Student: The target is the uncharacterized protein YpzJ from Bacillus subtilis.

Target sequence: MNNKGCIKCGSTEAGQKEIATTGTGLSKLFDVQHNRFLVVYCKNCGYSEFYNKESSTAGNILDLFFGG

Starting binder: DNYIPPKLLAPLLKAIAEIIIEEHPNLKDEIERVFKIVLDDFRGAPVSRASLWLKKDGNAEFTLEGVRDGDTLIFVIEIIDGRITHRFERPPN

The predicted pose of the binder on its target:
């Protein structure tokens, strides 16, 4: 129904960035392989969601973040 | 179709914990302990949503939603006023 905007604040101002895990920092979590995730974040309130880059196509991530 | 598969849970949690530790370095050991609890509890469950809310007041909320045996699993970690708490939310019957 209303699938436009951040689920916390309603803003449509969002950014994306890619993050990866490399074998740094956390001795209790093992880095089995280099993995990449896409982070979509609200520029207004700071809410973020994490998506698997390999399972997502370029066109659908904002739809998921804005109410998918 | 947009699940994070169980094999990616540990890398995902590692990345999120590092983000939270960067914001709250004094809570590093507690964050690592709580994230190990999440990893153990969600072992084998595909993740349907992983969200992090870094609020302007310095508080934070991490939510992990997954599916196991047809039920929704929800785990919530909060950092409020420099203290970390966690809870497991159960699906309705």
């Amino acid at each position: 129904m209303n699938n436009k905007g951040c689920i916390k604040c309603g803003s449509t101002e969002a950014g994306q960035k890619e993050i990866a895990t490399t074998g740094t920092g956390l001795s209790k979590l093992f880095d089995v392989q280099h993995n990449r995730f896409l982070v979509v974040y609200c520029k207004n309130c700071g809410y973020s969601e994490f998506y698997n880059k390999e399972s997502s196509t370029a066109g659908n991530i904002l739809d998921l973040f804005f109410g998918g | 179709d947009n699940y994070i598969p169980p094999k990616l849970l540990a890398p995902l949690l590692k990345a999120i914990a590092e983000i939270i530790i960067e914001e709250h370095p004094n809570l590093k050991d507690e964050i690592e302990r709580v994230f190990k609890i999440v990893l153990d509890d969600f072992r084998g469950a595909p993740v349907s949503r992983a969200s992090l809310w870094l609020k302007k007041d310095g508080n934070a909320e991490f939510t992990l939603e997954g599916v196991r045996d047809g039920d929704t699993l929800i785990f919530v970690i909060e950092i409020i006023d420099g203290r970390i708490t966690h809870r497991f939310e159960r699906p309705p019957n």

Tutor: All structures and outcomes here are computed predictions, which only experiments could confirm.

Student: What happens with the binder swaps A15->I, I16->H, A50->V and L52->T?

Tutor: This variant underperforms the start by a wide margin in silico and is dropped. Originally, A15 and I16 in the binder's first helix touch target T21 and F50, respectively, while A50 and L52 in its first strand pair with the target backbone. The variant cannot be placed reliably, so its contacts are unknown. Binder I16 and L52 both lie against target F50, and polar replacements may suit that ring poorly.

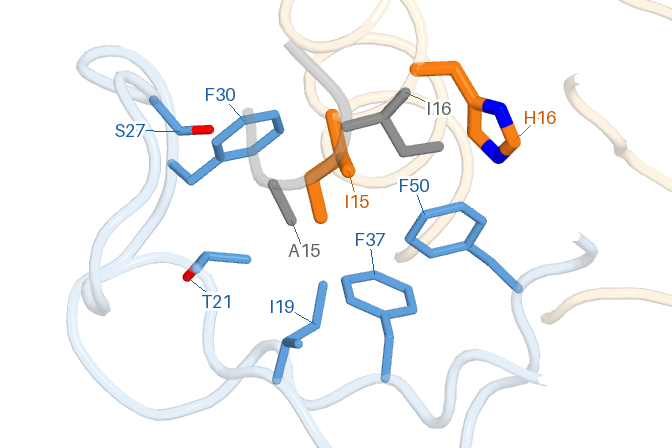
A15->I and I16->H, with old side chains gray, new ones orange and target residues, including T21, F37 and F50, blue. Each close-up shows one of several predicted models, with close polar atoms joined by dashes; the text counts only contacts that most of the models share.

Student: How about I4->S, K14->N, E18->L and W53->H?

Tutor: They underperform in silico, so the start remains the running best. Binder S4, in the opening loop, gains hydrogen bonds to target N52 and S55, and N14 and L18 on the first helix reach target L26. On the binder's first strand, H53 keeps the tryptophan's partners, including the hydrogen bond to the target C45 backbone. These contacts do not explain the decline.

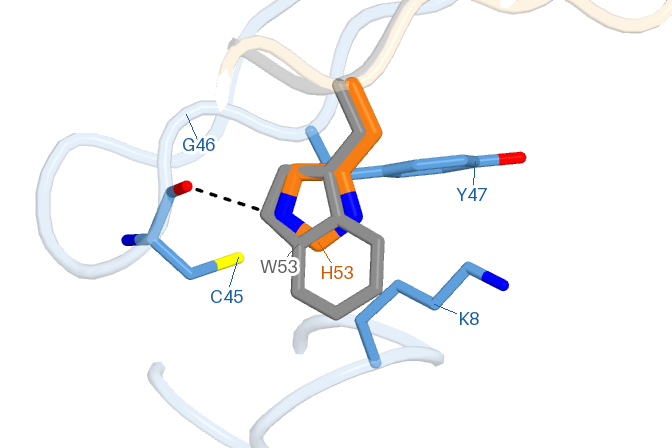
W53->H beside target K8, C45, G46 and Y47.

Student: And I16->T, E32->I, L52->I and W53->L?

Tutor: This set also underperforms the start in silico and is left behind. Binder T16 and I52 still touch target F50, and I32 in the second helix gains target L26. However, binder L53 loses target K8 and C45, and it has no ring NH to donate the tryptophan's hydrogen bond. That is a plausible cost, though no swap is isolated.

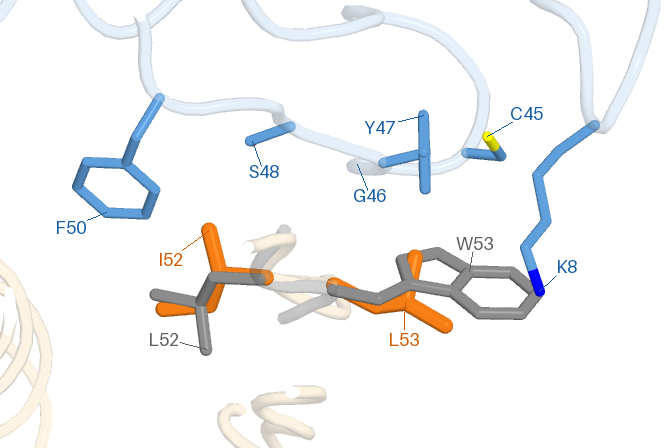
W53->L and L52->I with target K8, C45, Y47, S48 and F50.

Student: What do N2->H, A15->I, I19->M and K36->R do?

Tutor: Together they slightly outperform the start in silico and become the running best. Where binder A15 touches only target T21, I15 reaches target I19, A20, T21 and F37, suggesting that the larger nonpolar side chain fills spare room. Binder R36, in the second helix, gains target L29, while H2 and M19 keep their predecessors' contacts with target L64 and F50. The credit belongs to the group.

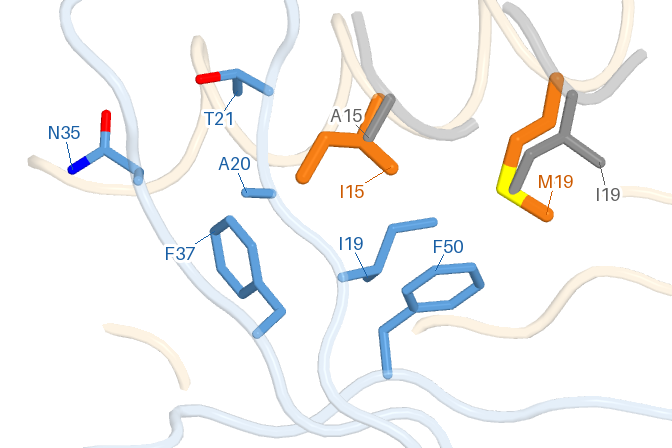
A15->I and I19->M facing target I19, A20, T21, F37 and F50.

Student: What about K14->V alone?

Tutor: It is level with the running best in silico, so lysine stays. Binder K14 hydrogen-bonds to the backbone of target T22 and T24 and touches target F30. Valine gives up those bonds and sits against target L26, F30 and V32. The polar loss and nonpolar gain may roughly cancel.

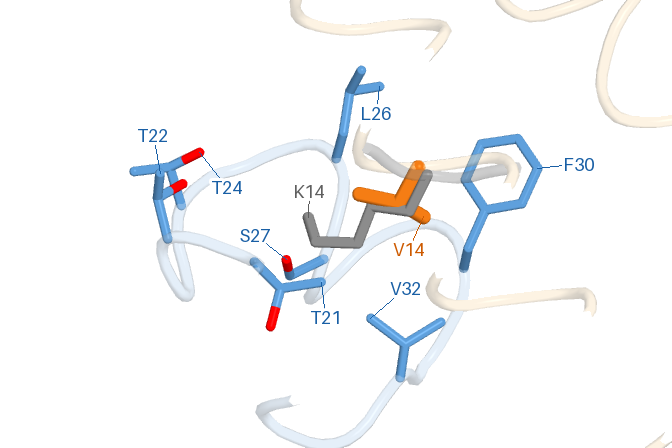
K14->V near target T22, T24, L26, F30 and V32.

Student: How does I15->H fare?

Tutor: It slightly underperforms in silico, and isoleucine is retained. Histidine keeps target I19 and T21 but loses target A20 and F37, and binder M19 comes away from target F50. A flat, polar ring probably fits this largely nonpolar patch less well than a branched aliphatic side chain.

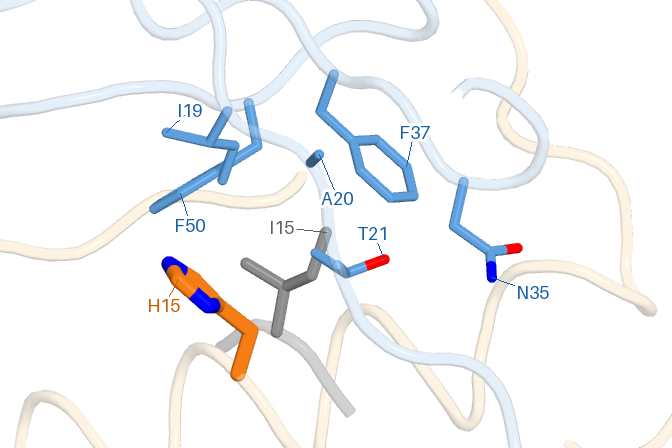
I15->H with target I19, A20, T21 and F37.

Student: What comes of D1->S, E32->I, V38->I and P91->R?

Tutor: The variant outperforms the running best in silico, and all four swaps carry forward. Binder E32 touches target L26, whereas I32 reaches both L26 and L29 on that target helix, putting hydrocarbon in place of a charge beside leucines. Binder S1 adds a backbone hydrogen bond to target S55. Either could help. Binder positions 38, in the second helix, and 91, in the fourth strand, make no lasting target contact before or after, though indirect effects are possible.

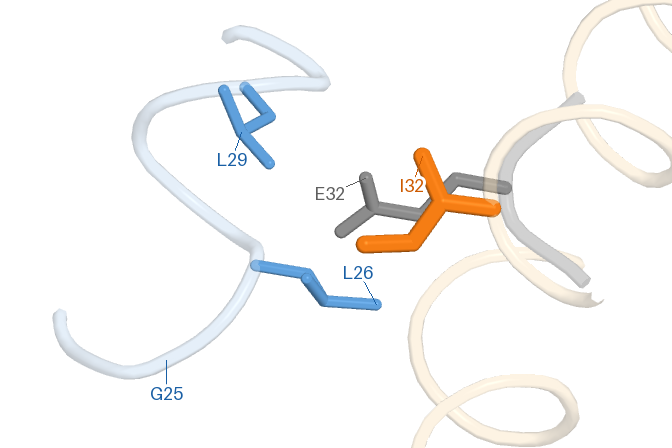
E32->I beside target G25, L26 and L29.

Student: And I4->E, P11->Y, W53->Y and K56->T?

Tutor: In silico this variant underperforms heavily and is discarded. In the running best, binder I4 touches target N52, P11 on the first helix nestles against target V32, N35 and F37, W53 bonds to the target C45 backbone, and loop residue K56 grazes target N44. No dependable arrangement emerges for the variant. Tyrosine might crowd the proline's site or miss the tryptophan's bond, but that is conjecture.

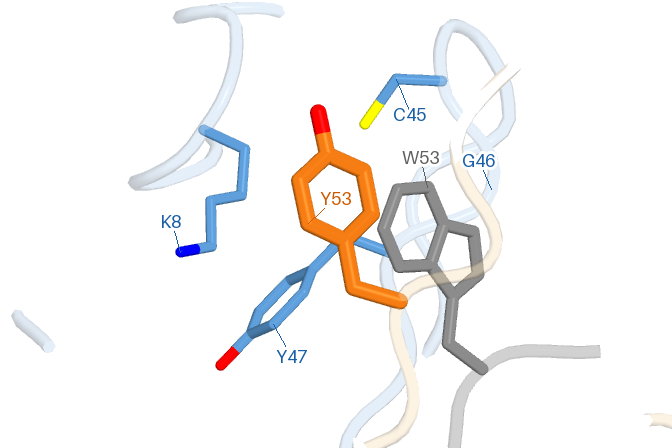
W53->Y with target K8, C45, G46 and Y47.

Student: What does L39->V do?

Tutor: It makes no appreciable difference in silico, and leucine stays. Binder L39, in the second helix, rests on target F30, which the shorter valine only brushes. That contact seems to contribute little by itself.

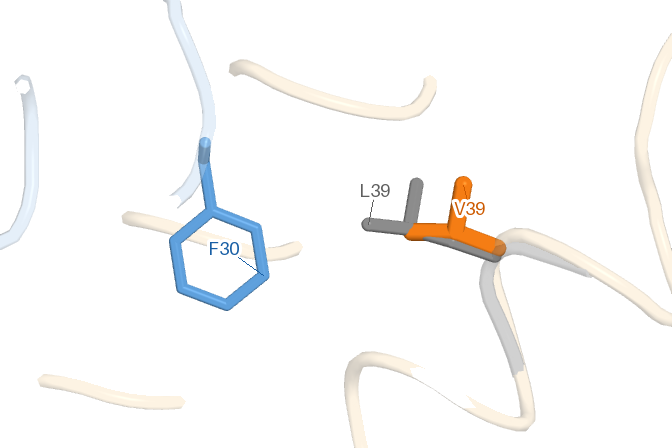
L39->V next to target F30.

Student: What about I15->Y?

Tutor: Tyrosine underperforms isoleucine in silico and is not kept. It holds on to target I19, hydrogen-bonds to target K17 and reaches target F50, but abandons target A20, T21 and F37. Binder L8 and P11 lose target F37 too. The bulky ring may shift how the first helix sits, costing more than the new bond returns.

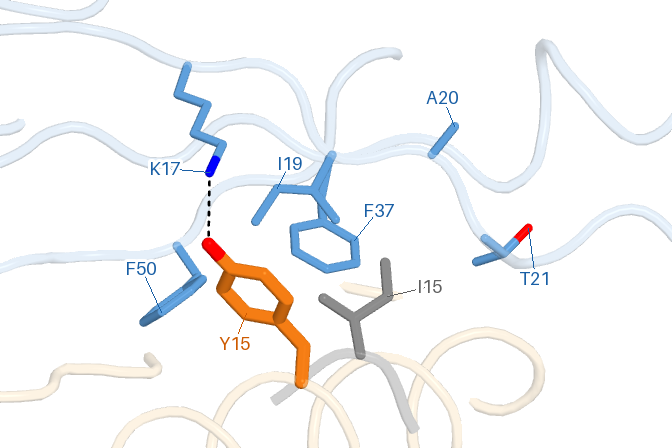
I15->Y among target K17, I19, A20, T21, F37 and F50.

Student: How does K14->V fare on the present running best?

Tutor: Here it outperforms in silico and becomes the running best. Valine gives up lysine's bond to the target T22 backbone but retains target L26, S27, F30 and V32. Meanwhile, binder I32 and R36 gain target F30, and binder M19 gains target I19. The same swap is neutral in the earlier background, so context matters. Perhaps valine and the newly present I32 form a shared nonpolar surface around target F30.

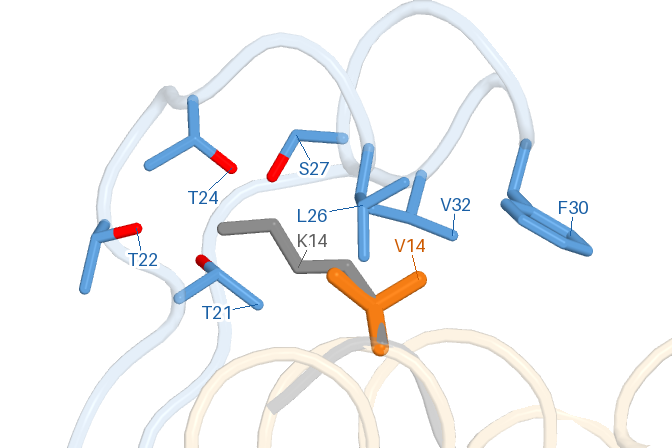
K14->V with target T22, L26, S27, F30 and V32.

Student: What follows from E18->Q, M19->Y, I32->E and L39->I?

Tutor: The combination underperforms in silico, leaving the running best unchanged. Binder Q18 only skims target L26, which E18 lies against, and Y19 keeps target F50 but loses target I19. Binder E32 loses target F30, and I39 hardly reaches it. Thinner packing across both binder helices is a likely cause, without one identifiable culprit.

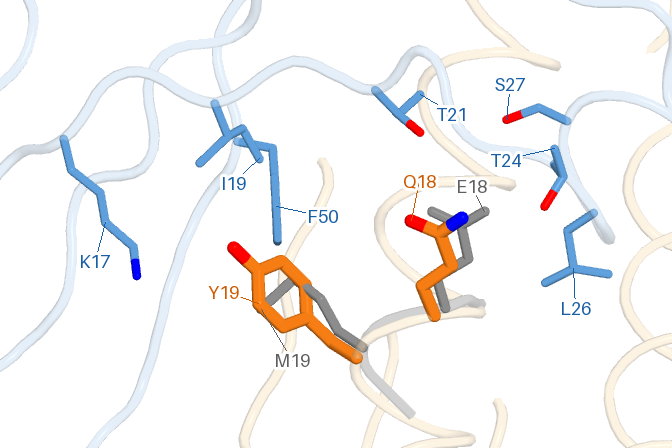
E18->Q and M19->Y near target I19, T21, L26 and F50.

Student: And S1->D, V14->K, I15->A and I32->E?

Tutor: Restoring these starting residues underperforms in silico, so none is adopted. Binder D1 lacks the bond to target S55, A15 keeps only target I19, and E32 loses target F30. Binder K14 regains its bond to the target T22 backbone, which apparently cannot offset the losses.

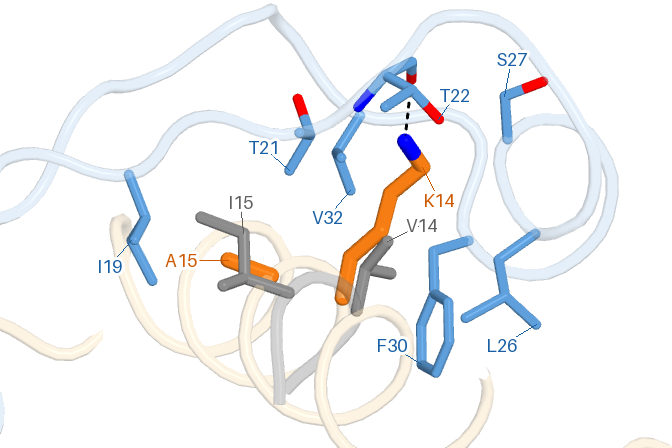
V14->K and I15->A with target I19, T21, T22, L26 and F30.

Student: What happens with H2->P?

Tutor: The result is a tie in silico, and histidine stays. Either residue in the binder's opening loop leans on target L64, as the original asparagine does, so this contact appears undemanding about side-chain chemistry.

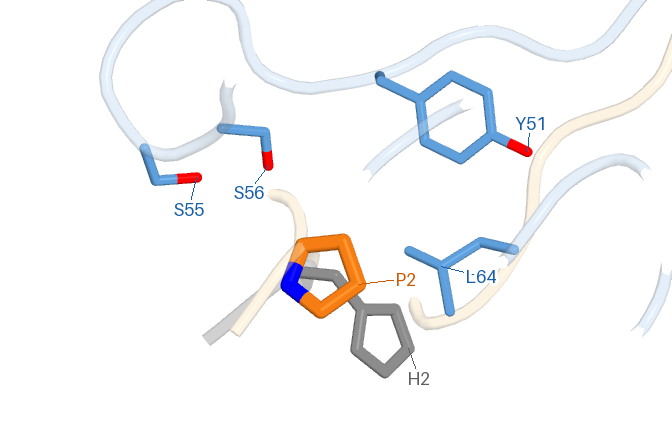
H2->P near target Y51, S55, S56 and L64.

Student: How about L8->Q, E18->H, I32->V and L39->M?

Tutor: This variant roughly matches the running best in silico and is not carried forward. Binder Q8, in the first helix, keeps target F37, V32 keeps target L26 and F30 though not L29, and M39 keeps target F30. Binder H18 adds a hydrogen bond to the target L26 backbone, while S1 loses its bond to target S55. With most packing preserved, the gains and losses may balance.

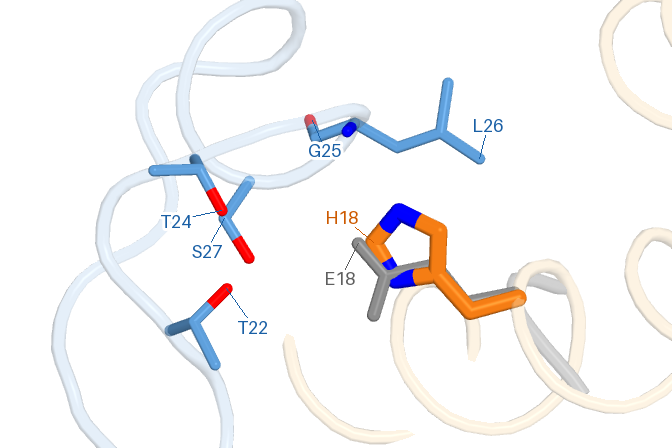
E18->H beside target G25, L26 and S27.

Student: What does V76->T do?

Tutor: Performance in silico is essentially unchanged, so valine remains. Neither residue, in the binder's third strand, makes a persistent target contact. Hydrogen bonds to the target shift from binder S1 to H2, with no evident net effect.

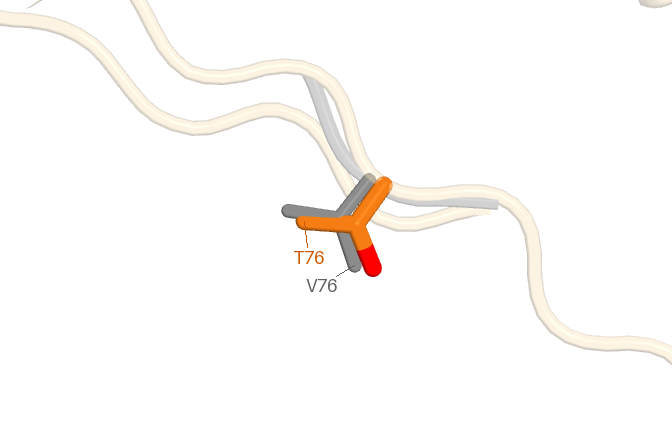
V76->T, with no target residue near enough to draw.

Student: And I4->F, V14->K, R36->L and W53->F?

Tutor: These underperform in silico, and the running best stands. Binder F4 adds target F37 and F50, K14 hydrogen-bonds to target T22, T24 and S27, and L36 keeps target F30. Yet binder F53 cannot donate the bond to target C45, M19 loses target I19, and I32 loses target F30. These losses may outweigh the additions, although the swaps cannot be separated.

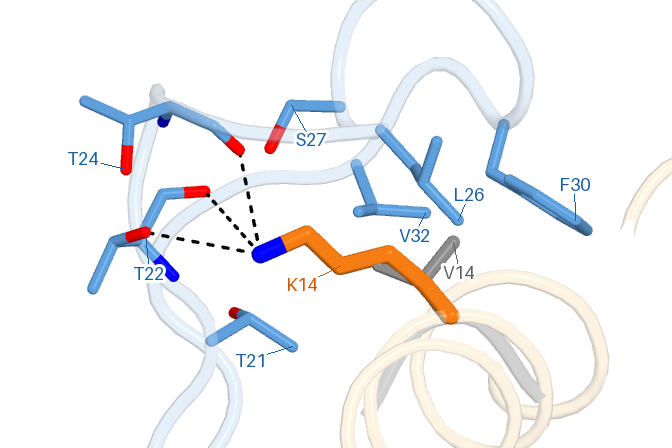
V14->K with target T22, T24, L26, S27 and F30.

Student: Which design is best overall?

Tutor: It is the one carrying D1->S, N2->H, K14->V, A15->I, I19->M, E32->I, K36->R, V38->I and P91->R. It far outperforms the start in silico, with a confidently predicted interface.

Final binder: SHYIPPKLLAPLLVIIAEMIIEEHPNLKDEIIRVFRIILDDFRGAPVSRASLWLKKDGNAEFTLEGVRDGDTLIFVIEIIDGRITHRFERRPN

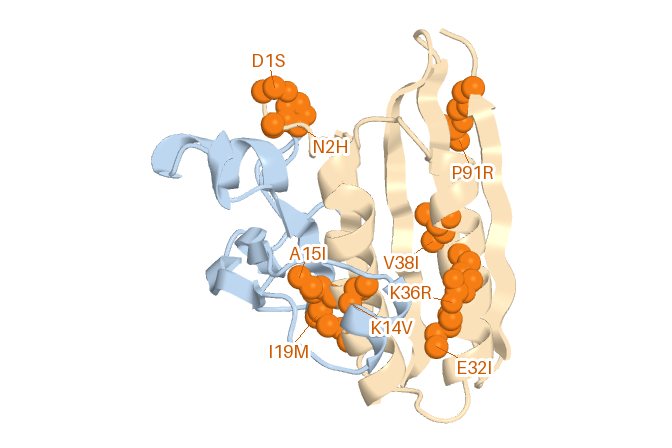
The final complex, with the target pale blue, the binder pale orange and side chains that differ from the start as orange spheres.

Student: What does this target want from a binder?

Tutor: The predictions favor moderately sized aliphatic side chains on the binder's helices. At position 15, isoleucine spans target I19, A20, T21 and F37, and is preferred to tyrosine and, slightly, to histidine. Valine at 14 and isoleucine at 32 cover target L26 and F30, although valine's advantage appears only after the group of swaps that includes E32->I. Binder P11, L12, I16 and M19 extend the nonpolar surface across target F37 and F50.

The favored models also keep the binder's first strand in place: A50 and L52 pair with the backbone of target F50 and S48, R49 forms a salt bridge with target E49, and W53 lies against target K8 and Y47 while bonding to target C45. Binder positions 2, 39 and 76 tolerate the single swaps tried.

The predictions lean against replacing binder W53, putting polar residues at 16 or 52, adding bulk at 11, or returning glutamate to 32, though these warnings all rest on combined swaps. Overall, they favor preserving the strand pairing and snug nonpolar packing over adding hydrogen bonds at their expense.